# Designing a nanobody against PhnB

The target is the PhnB protein from Gracilibacillus: MRITPYISFDGKCEEAFLEYQRIFGGKIVTMLKYRDSPMVKEVDPDSHNRIIHASLQINDFILAGADTLHGNYKKPQGVFVILNFPEQLTAKKVFDSLSDGGEVLLPFEETFWSTGYGILVDRFGVPWKINCD

The starting nanobody, numbered sequentially along its chain, is: QVQLVESGGGLVQAGDSLRLSCAASGRTDSILLAGWFRQAPGKERERVASIHIFLGETDYADSVKGRFTISRDNAKRTLYLQMNTLKPEDTAVYYCAALDIRLNLYWGQGTQVTVSS

This is the structural model for those sequences.
């Protein structure tokens, strides 16, 4: 059994996955656009650059996602992707990189139960928790 | 390979409802998009409704919004099209289609829907 976060975007999926690869490392395994599919004539031209499916493999884990079609996007709510790090400096760098252009909900700081913890929503609308312990 | 078989078409009166089914078999674990298309005599095939398999997002042609509903039963590997308030203009052969991760597009053979006034 595997668990894979699958994230929706409003036209920003390609940009987001390239940024996640830059921040986390790993390999983009899939990045499929509507323009490159046999269904291109069936989709509004404004959606041709939207992503049907994307996946980023980070060690044994996969992050996946896609773009909604125009007018169907809903911002992710009530769910967070949690990243756990053994080293505080690495966690802090990732927190700062993900929060660039986004919103910090809880600054990355030591707590009574963690050597570093913070909560953010990135500039693509994805909510993250960054934990070091 | 993916195989798609439609059923549930027929002759109905304007205002009636029909539910189409599309049974899928074969290697369905890599399907990204599935949907319904229709082709009326002398016209080009048009998309009626689609569903993104991972997002669960549905999309409809303007001509059917509010009247048609696409849905699925993953346990049965079946895609549905509930067609309410049918109009003579809905008369067509209806096709099920699926797009896989390698961008192969699969079609069923179609089922006829005829709506008389």
């Amino acid at each position: 059994m595997r668990i894979t976060p699958y994230i929706s975007f409003d036209g920003k999926c390609e940009e987001a996955f390239l940024e996640y690869q830059r921040i986390f490392g790993g390999k983009i395994v899939t990045m499929l656009k509507y323009r490159d599919s046999p269904m291109v004539k069936e989709v509004d031209p404004d959606s041709h650059n939207r992503i049907i499916h994307a996946s980023l493999q980070i060690n044994d884990f996969i992050l996946a996602g896609a773009d909604t079609l125009h007018g169907n996007y809903k911002k992710p709510q009530g769910v967070f992707v949690i990243l756990n790090f053994p080293e505080q400096l690495t966690a802090k760098k990732v927190f700062d990189s993900l929060s660039d252009g986004g919103e910090v909900l809880l600054p990355f700081e030591e707590t009574f139960w963690s050597t570093g913890y913070g909560i953010l929503v990135d500039r693509f609308g994805v909510p993250w928790k960054i934990n070091c312990d | 390979q993916v195989q798609l078989v439609e059923s549930g078409g027929g002759l109905v009166q304007a205002g009636d409802s029909l539910r189409l089914s599309c049974a899928a078999s074969g290697r369905t674990d890599s399907i990204l998009l599935a949907g319904w298309f229709r082709q009326a005599p002398g016209k080009e095939r048009e998309r009626v409704a689609s569903i993104h398999i991972f997002l669960g997002e549905t999309d409809y042609a303007d001509s059917v919004k509010g009247r048609f509903t696409i849905s699925r039963d993953n346990a049965k590997r079946t895609l549905y099209l509930q067609m309410n308030t049918l109009k003579p203009e809905d008369t067509a052969v209806y096709y099920c289609a699926a797009l896989d991760i390698r961008l192969n597009l699969y079609w069923g053979q179609g089922t006829q829907v005829t709506v008389s006034s």

All structures and binding changes here are computed, and none has been confirmed by measurement.

## CDR contacts with the target's strands and loops

Do H52Y and L105I make the binder stickier? No, it is predicted to be far less sticky. H52 in CDR2 normally hydrogen-bonds to the backbone of target I52, while L105 in CDR3 rests on target P38 and M39. The variant finds no reliable pose, so contacts cannot explain the drop.

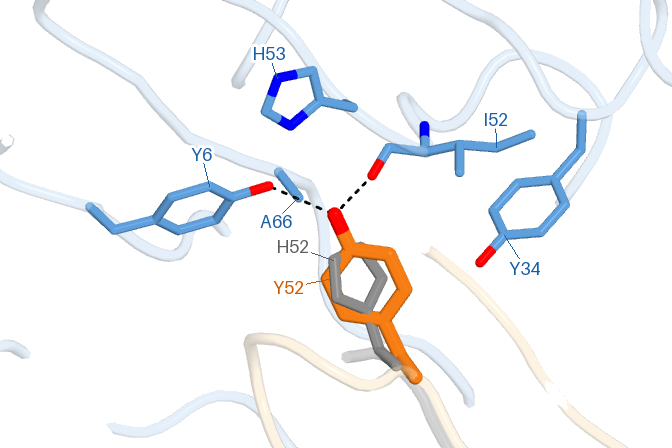
H52Y near target Y6, I52 and A66, with the old side chain gray, the new one orange and target residues blue. Dashes in these pictures mark polar contacts in a single prediction; the text follows the consensus of the predictions, so the two can differ.

Are L55V and L103K beneficial, detrimental or neutral? They are predicted to be detrimental. L55 in CDR2 covers target Y6, S8, A66 and T68, which the shorter valine only grazes. In CDR3, lysine keeps target L32 but loses S37. Thinner packing at either site could be responsible.

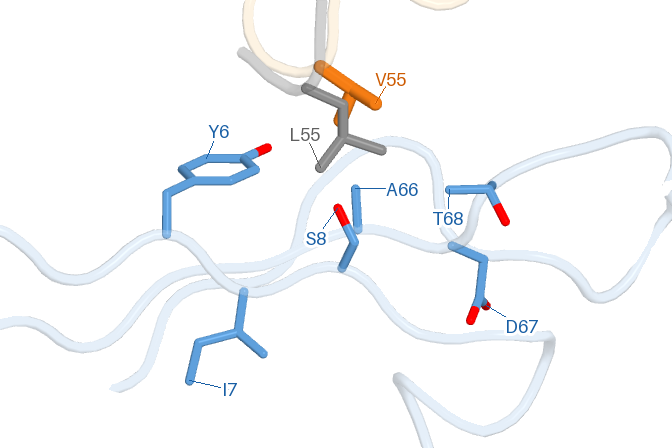
L55V beside target Y6, S8, A66 and T68.

What happens with H52V and L103N? Predicted binding gets weaker. Valine cannot make histidine's hydrogen bond and merely brushes target Y34. Asparagine keeps leucine's contacts and adds a hydrogen bond to the backbone of target D36, apparently too little to compensate.

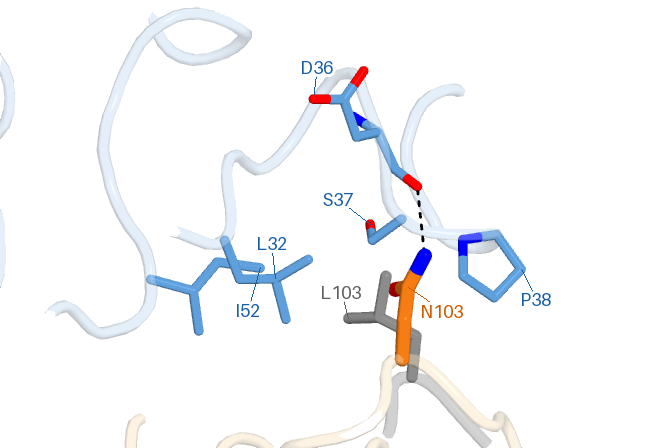
L103N beside target L32, D36 and S37.

Are L32I and L105F likely to hurt the interaction? Yes, the prediction is that they do. In CDR1, isoleucine still meets target I52 and H53, but neighbouring binder L33 loses target Y34. The stiff phenylalanine keeps target P38 and loses M39, so shape may matter as well as hydrophobicity.

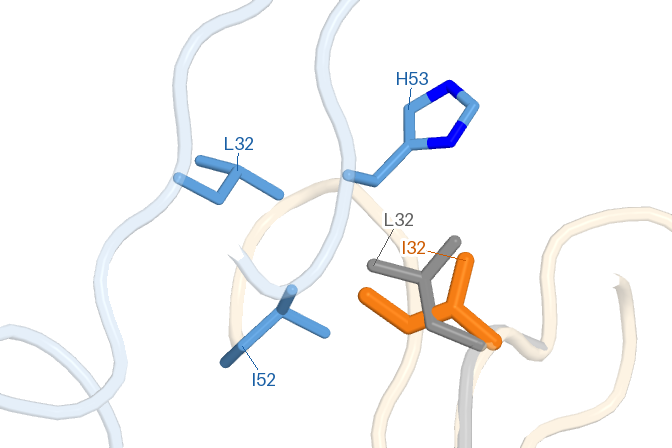
L32I against target I52 and H53.

## CDR2 and the target loop from T68 to N72

Are E57L, D59Y, L103G and L105R tolerated? No, predicted affinity falls sharply, and no dependable pose emerges. In CDR2, E57 normally hydrogen-bonds to target N72 and the backbone of target L69, while D59 leans on that leucine. L57 cannot supply those bonds, though any of the substitutions could contribute.

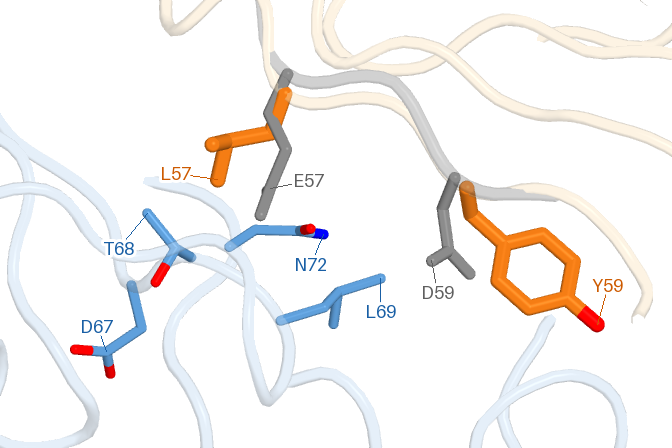
E57L and D59Y near target T68, L69 and N72, overlaid on the earlier design's pose.

Do F54L, E57L, D59E and L105N hurt binding? Yes, predicted binding suffers greatly. L57 loses both hydrogen bonds and touches only target T68. In CDR2, L54 keeps target Y6 but loses H53, and N105 loses target M39. A new hydrogen bond from E59 to target N72 seems a poor replacement.

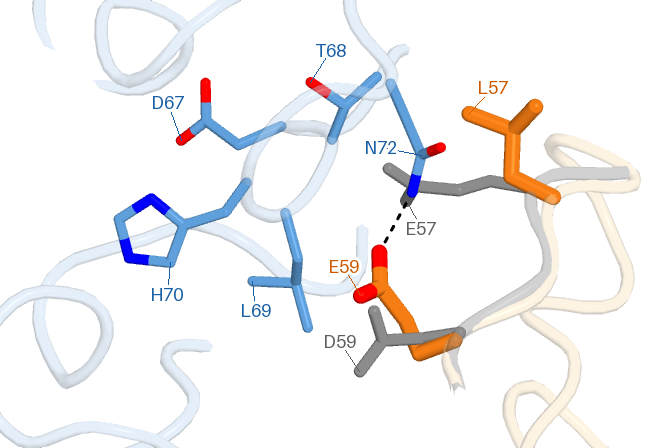
E57L and D59E beside target T68, L69 and N72.

Do F54H, E57R, I101V and L105G make the binder stickier? No, it is expected to be much less sticky. Arginine reverses the charge at position 57, valine shortens a CDR3 residue lying on target T30 and H53, and glycine removes a side chain. Without a settled pose, the cause remains open.

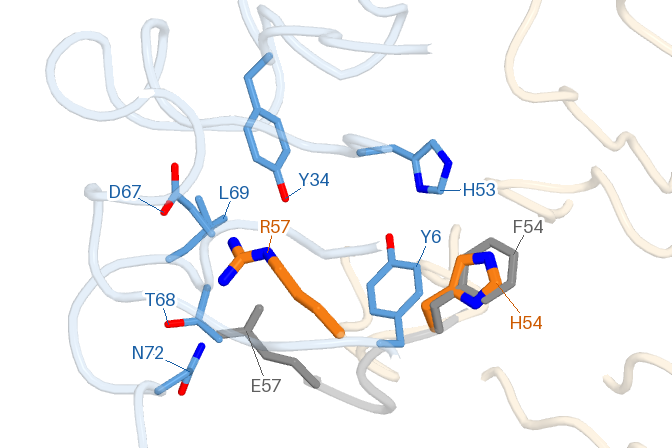
E57R and F54H near target Y6, H53, L69 and N72.

Are L32W, L33F, E57N and L105V helpful, harmful or neutral? They are predicted to be very harmful. The larger rings may crowd CDR1, where the leucines fit against target Y34, I52 and H53, and position 57 again loses its acid. No trustworthy pose is available to check either idea.

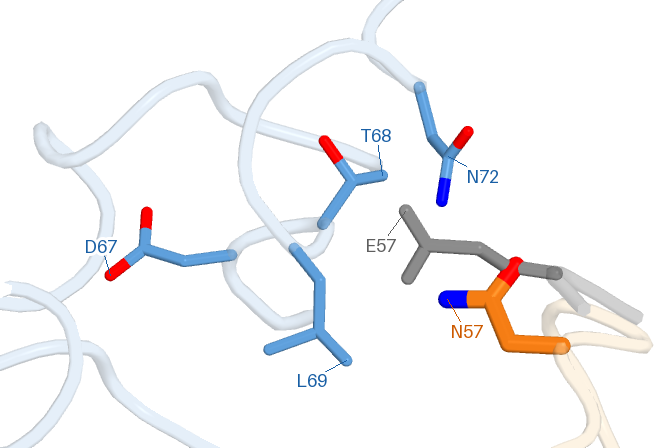
E57N near target T68, L69 and N72.

What happens with L55G and D59N? Computed binding weakens. Glycine gives up leucine's broad contact, leaving a faint touch on target Y6. N59 trades target L69 for H70 and a hydrogen bond to N72. As with valine, position 55 seems to need more bulk.

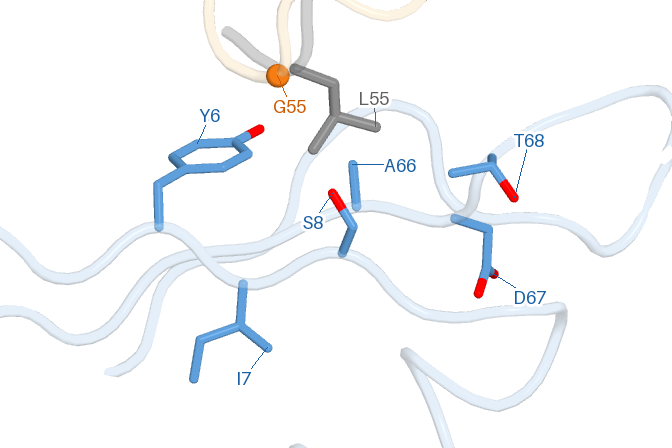
L55G near target Y6, S8, A66 and T68.

## Around target Y6 and the D36 to M39 stretch

Are F54L and L103I likely to hurt the interaction? Yes, they are expected to. L54 again keeps target Y6 but loses H53. I103 retains target L32 and exchanges S37 for P38, while binder L105 slips off target M39. Branching near the backbone may fit this CDR3 site poorly.

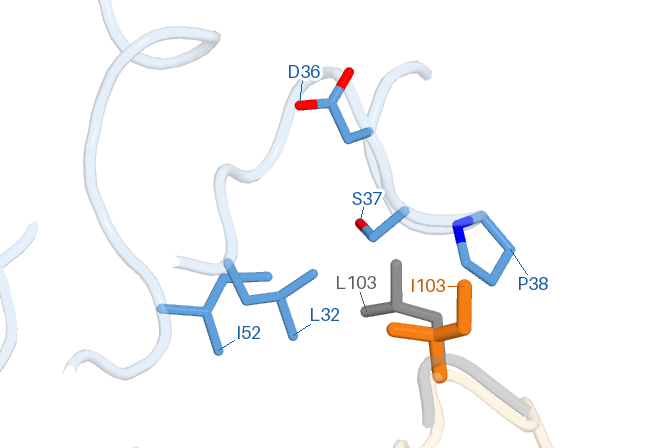
L103I beside target L32, S37 and P38.

Are L55I and E57D tolerated? Yes, and predicted affinity even improves, so this variant becomes the running best. Isoleucine preserves leucine's contacts, and aspartate keeps both hydrogen bonds, perhaps with less flexibility to surrender on binding. Binder D59 gains a hydrogen bond to target H70 and framework R47 reaches target E42, although binder F37 and L105 lose target M39. Neither substitution can be credited alone.

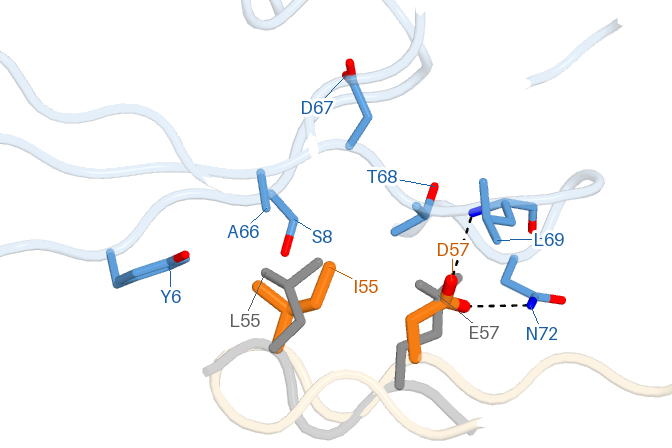
L55I and E57D against target Y6, T68, L69 and N72.

Do L32Y, D57Y, D59M and L105W hurt binding? Yes, severely in the prediction, and no convincing pose remains. The acids that hydrogen-bonded to target L69, H70 and N72 are gone, and bulky rings arrive in every CDR. Lost bonds and crowding are both plausible causes.

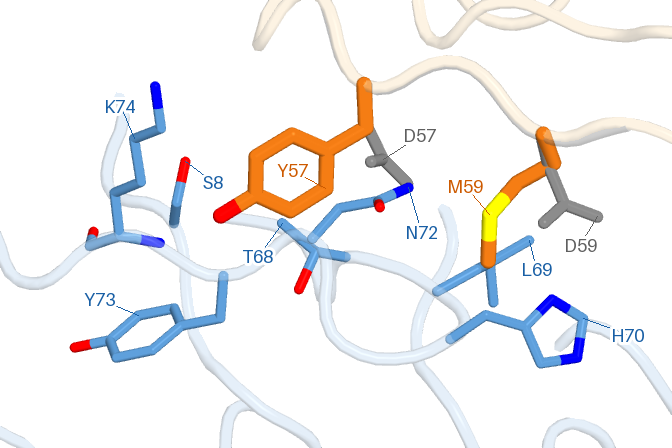
D57Y and D59M near target L69, H70 and N72, overlaid on the earlier design's pose.

Do F54H and L103M make the binder stickier? Yes, it is predicted to be stickier, and both join the running best. Histidine keeps a ring against target Y6. Flexible, unbranched methionine holds leucine's contacts with target L32 and S37 and adds D36, P38 and I52. That wider coverage is a likely explanation, though the pair is not separated.

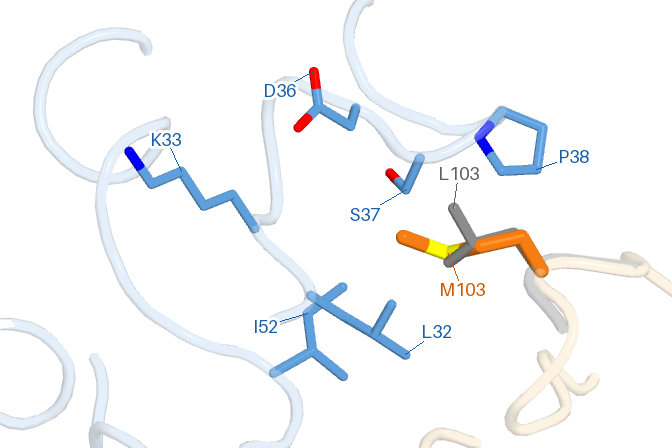
L103M among target L32, D36, S37, P38 and I52.

Are G56D, T58K, N104K and L105M beneficial, detrimental or neutral? They are predicted to be beneficial, and all enter the running best. M105 keeps target P38 and recovers M39, the clearest local change. Position 58 still hydrogen-bonds to target N72 through its own backbone. Positions 56 and 104 make no lasting target contact before or after, so their part is unexplained.

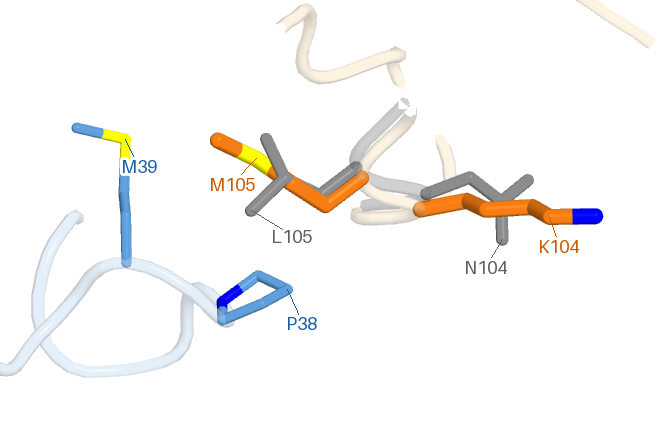
L105M and N104K near target P38 and M39.

## Position 57 and the central strands

What happens with L32P and D57F? Predicted binding gets much weaker. Proline retains target I52 and H53, but phenylalanine lies on target T68 and L69 without either of aspartate's hydrogen bonds. Framework R45 also loses its salt bridge to target E42. Nonpolar contact seems unable to replace the polar anchor.

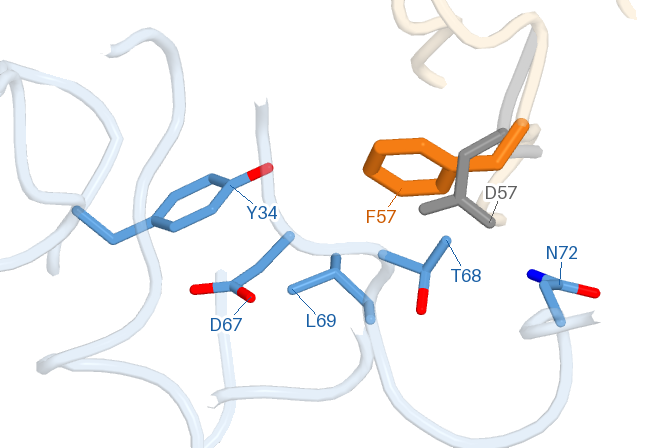
D57F beside target T68, L69 and N72.

Are D57L and I101G likely to hurt the interaction? Yes, a large loss is predicted. Leucine touches target T68, L69 and N72 but forms no hydrogen bonds, and the backbone bond from binder K58 disappears too. Glycine abandons target H53. Both sites probably contribute.

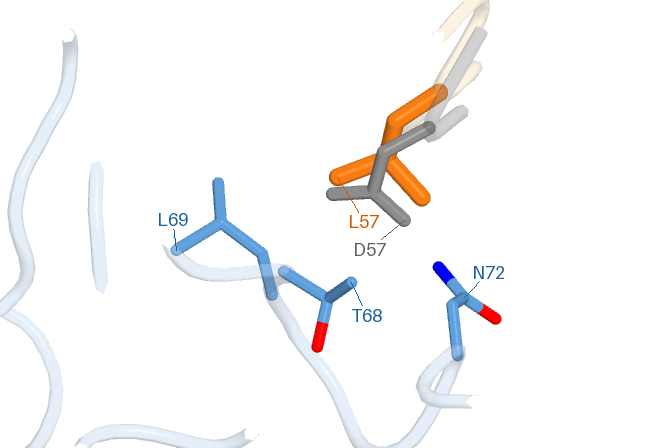
D57L beside target T68, L69 and N72.

Are H52F and D57N tolerated? No, predicted affinity drops steeply. Phenylalanine loses the hydrogen bond to target I52 and shifts from Y6 and A66 toward Y34 and L69. Asparagine stays against target T68 and N72 yet loses both hydrogen bonds. Matching aspartate's size may be insufficient, although the change at 52 could also displace the loop.

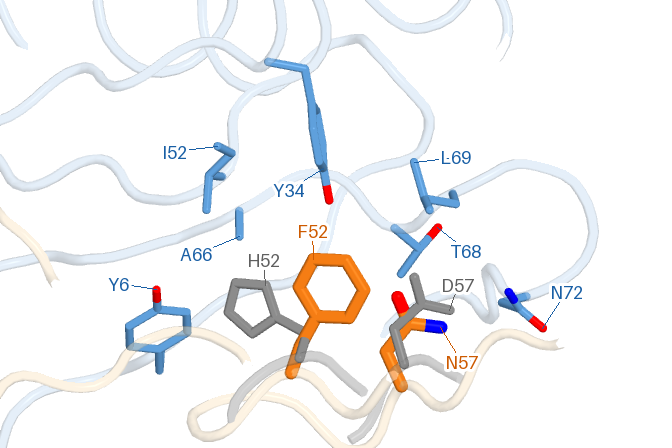
D57N and H52F near target Y34, I52, L69 and N72.

## What this target wants

The best design overall carries F54H, L55I, G56D, E57D, T58K, L103M, N104K and L105M. It has a confidently modelled interface and is predicted to bind far better than the starting nanobody.

Its sequence is: QVQLVESGGGLVQAGDSLRLSCAASGRTDSILLAGWFRQAPGKERERVASIHIHIDDKDYADSVKGRFTISRDNAKRTLYLQMNTLKPEDTAVYYCAALDIRMKMYWGQGTQVTVSS

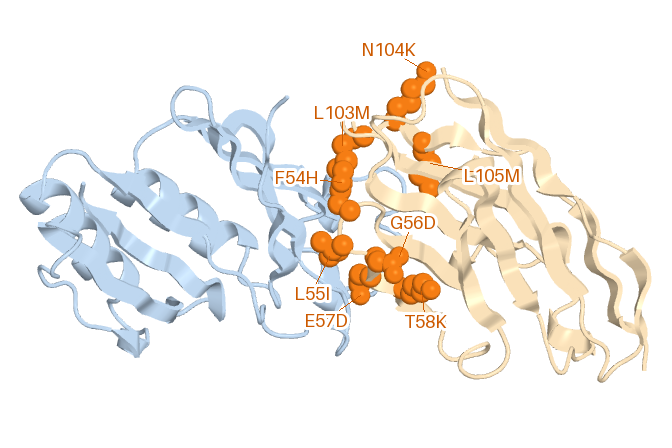
The final complex, with the target pale blue, the binder pale orange and side chains that differ from the start as orange spheres.

The predictions favor polar anchors in CDR2: histidine at 52, bonded to the backbone of target I52, and an acid at 57, preferably aspartate, bonded to target N72 and the backbone of L69. Between them, they favor a ring at 54 against target Y6 and a full-sized aliphatic residue at 55 against target Y6 and T68.

In CDR3, they favor methionine at 103, spanning target L32, D36, S37 and I52, and at 105, covering target P38 and M39. The best design also keeps binder L32, L33 and I101 around target Y34, I52 and H53, binder D59 against target L69, and framework F37, R45 and R47 around target E42.

The predictions disfavor replacing H52, removing the acid at 57, shrinking 55 or 101, and putting large aromatics at 32, 33 or 105. Because every variant combines substitutions, each of these preferences is an inference.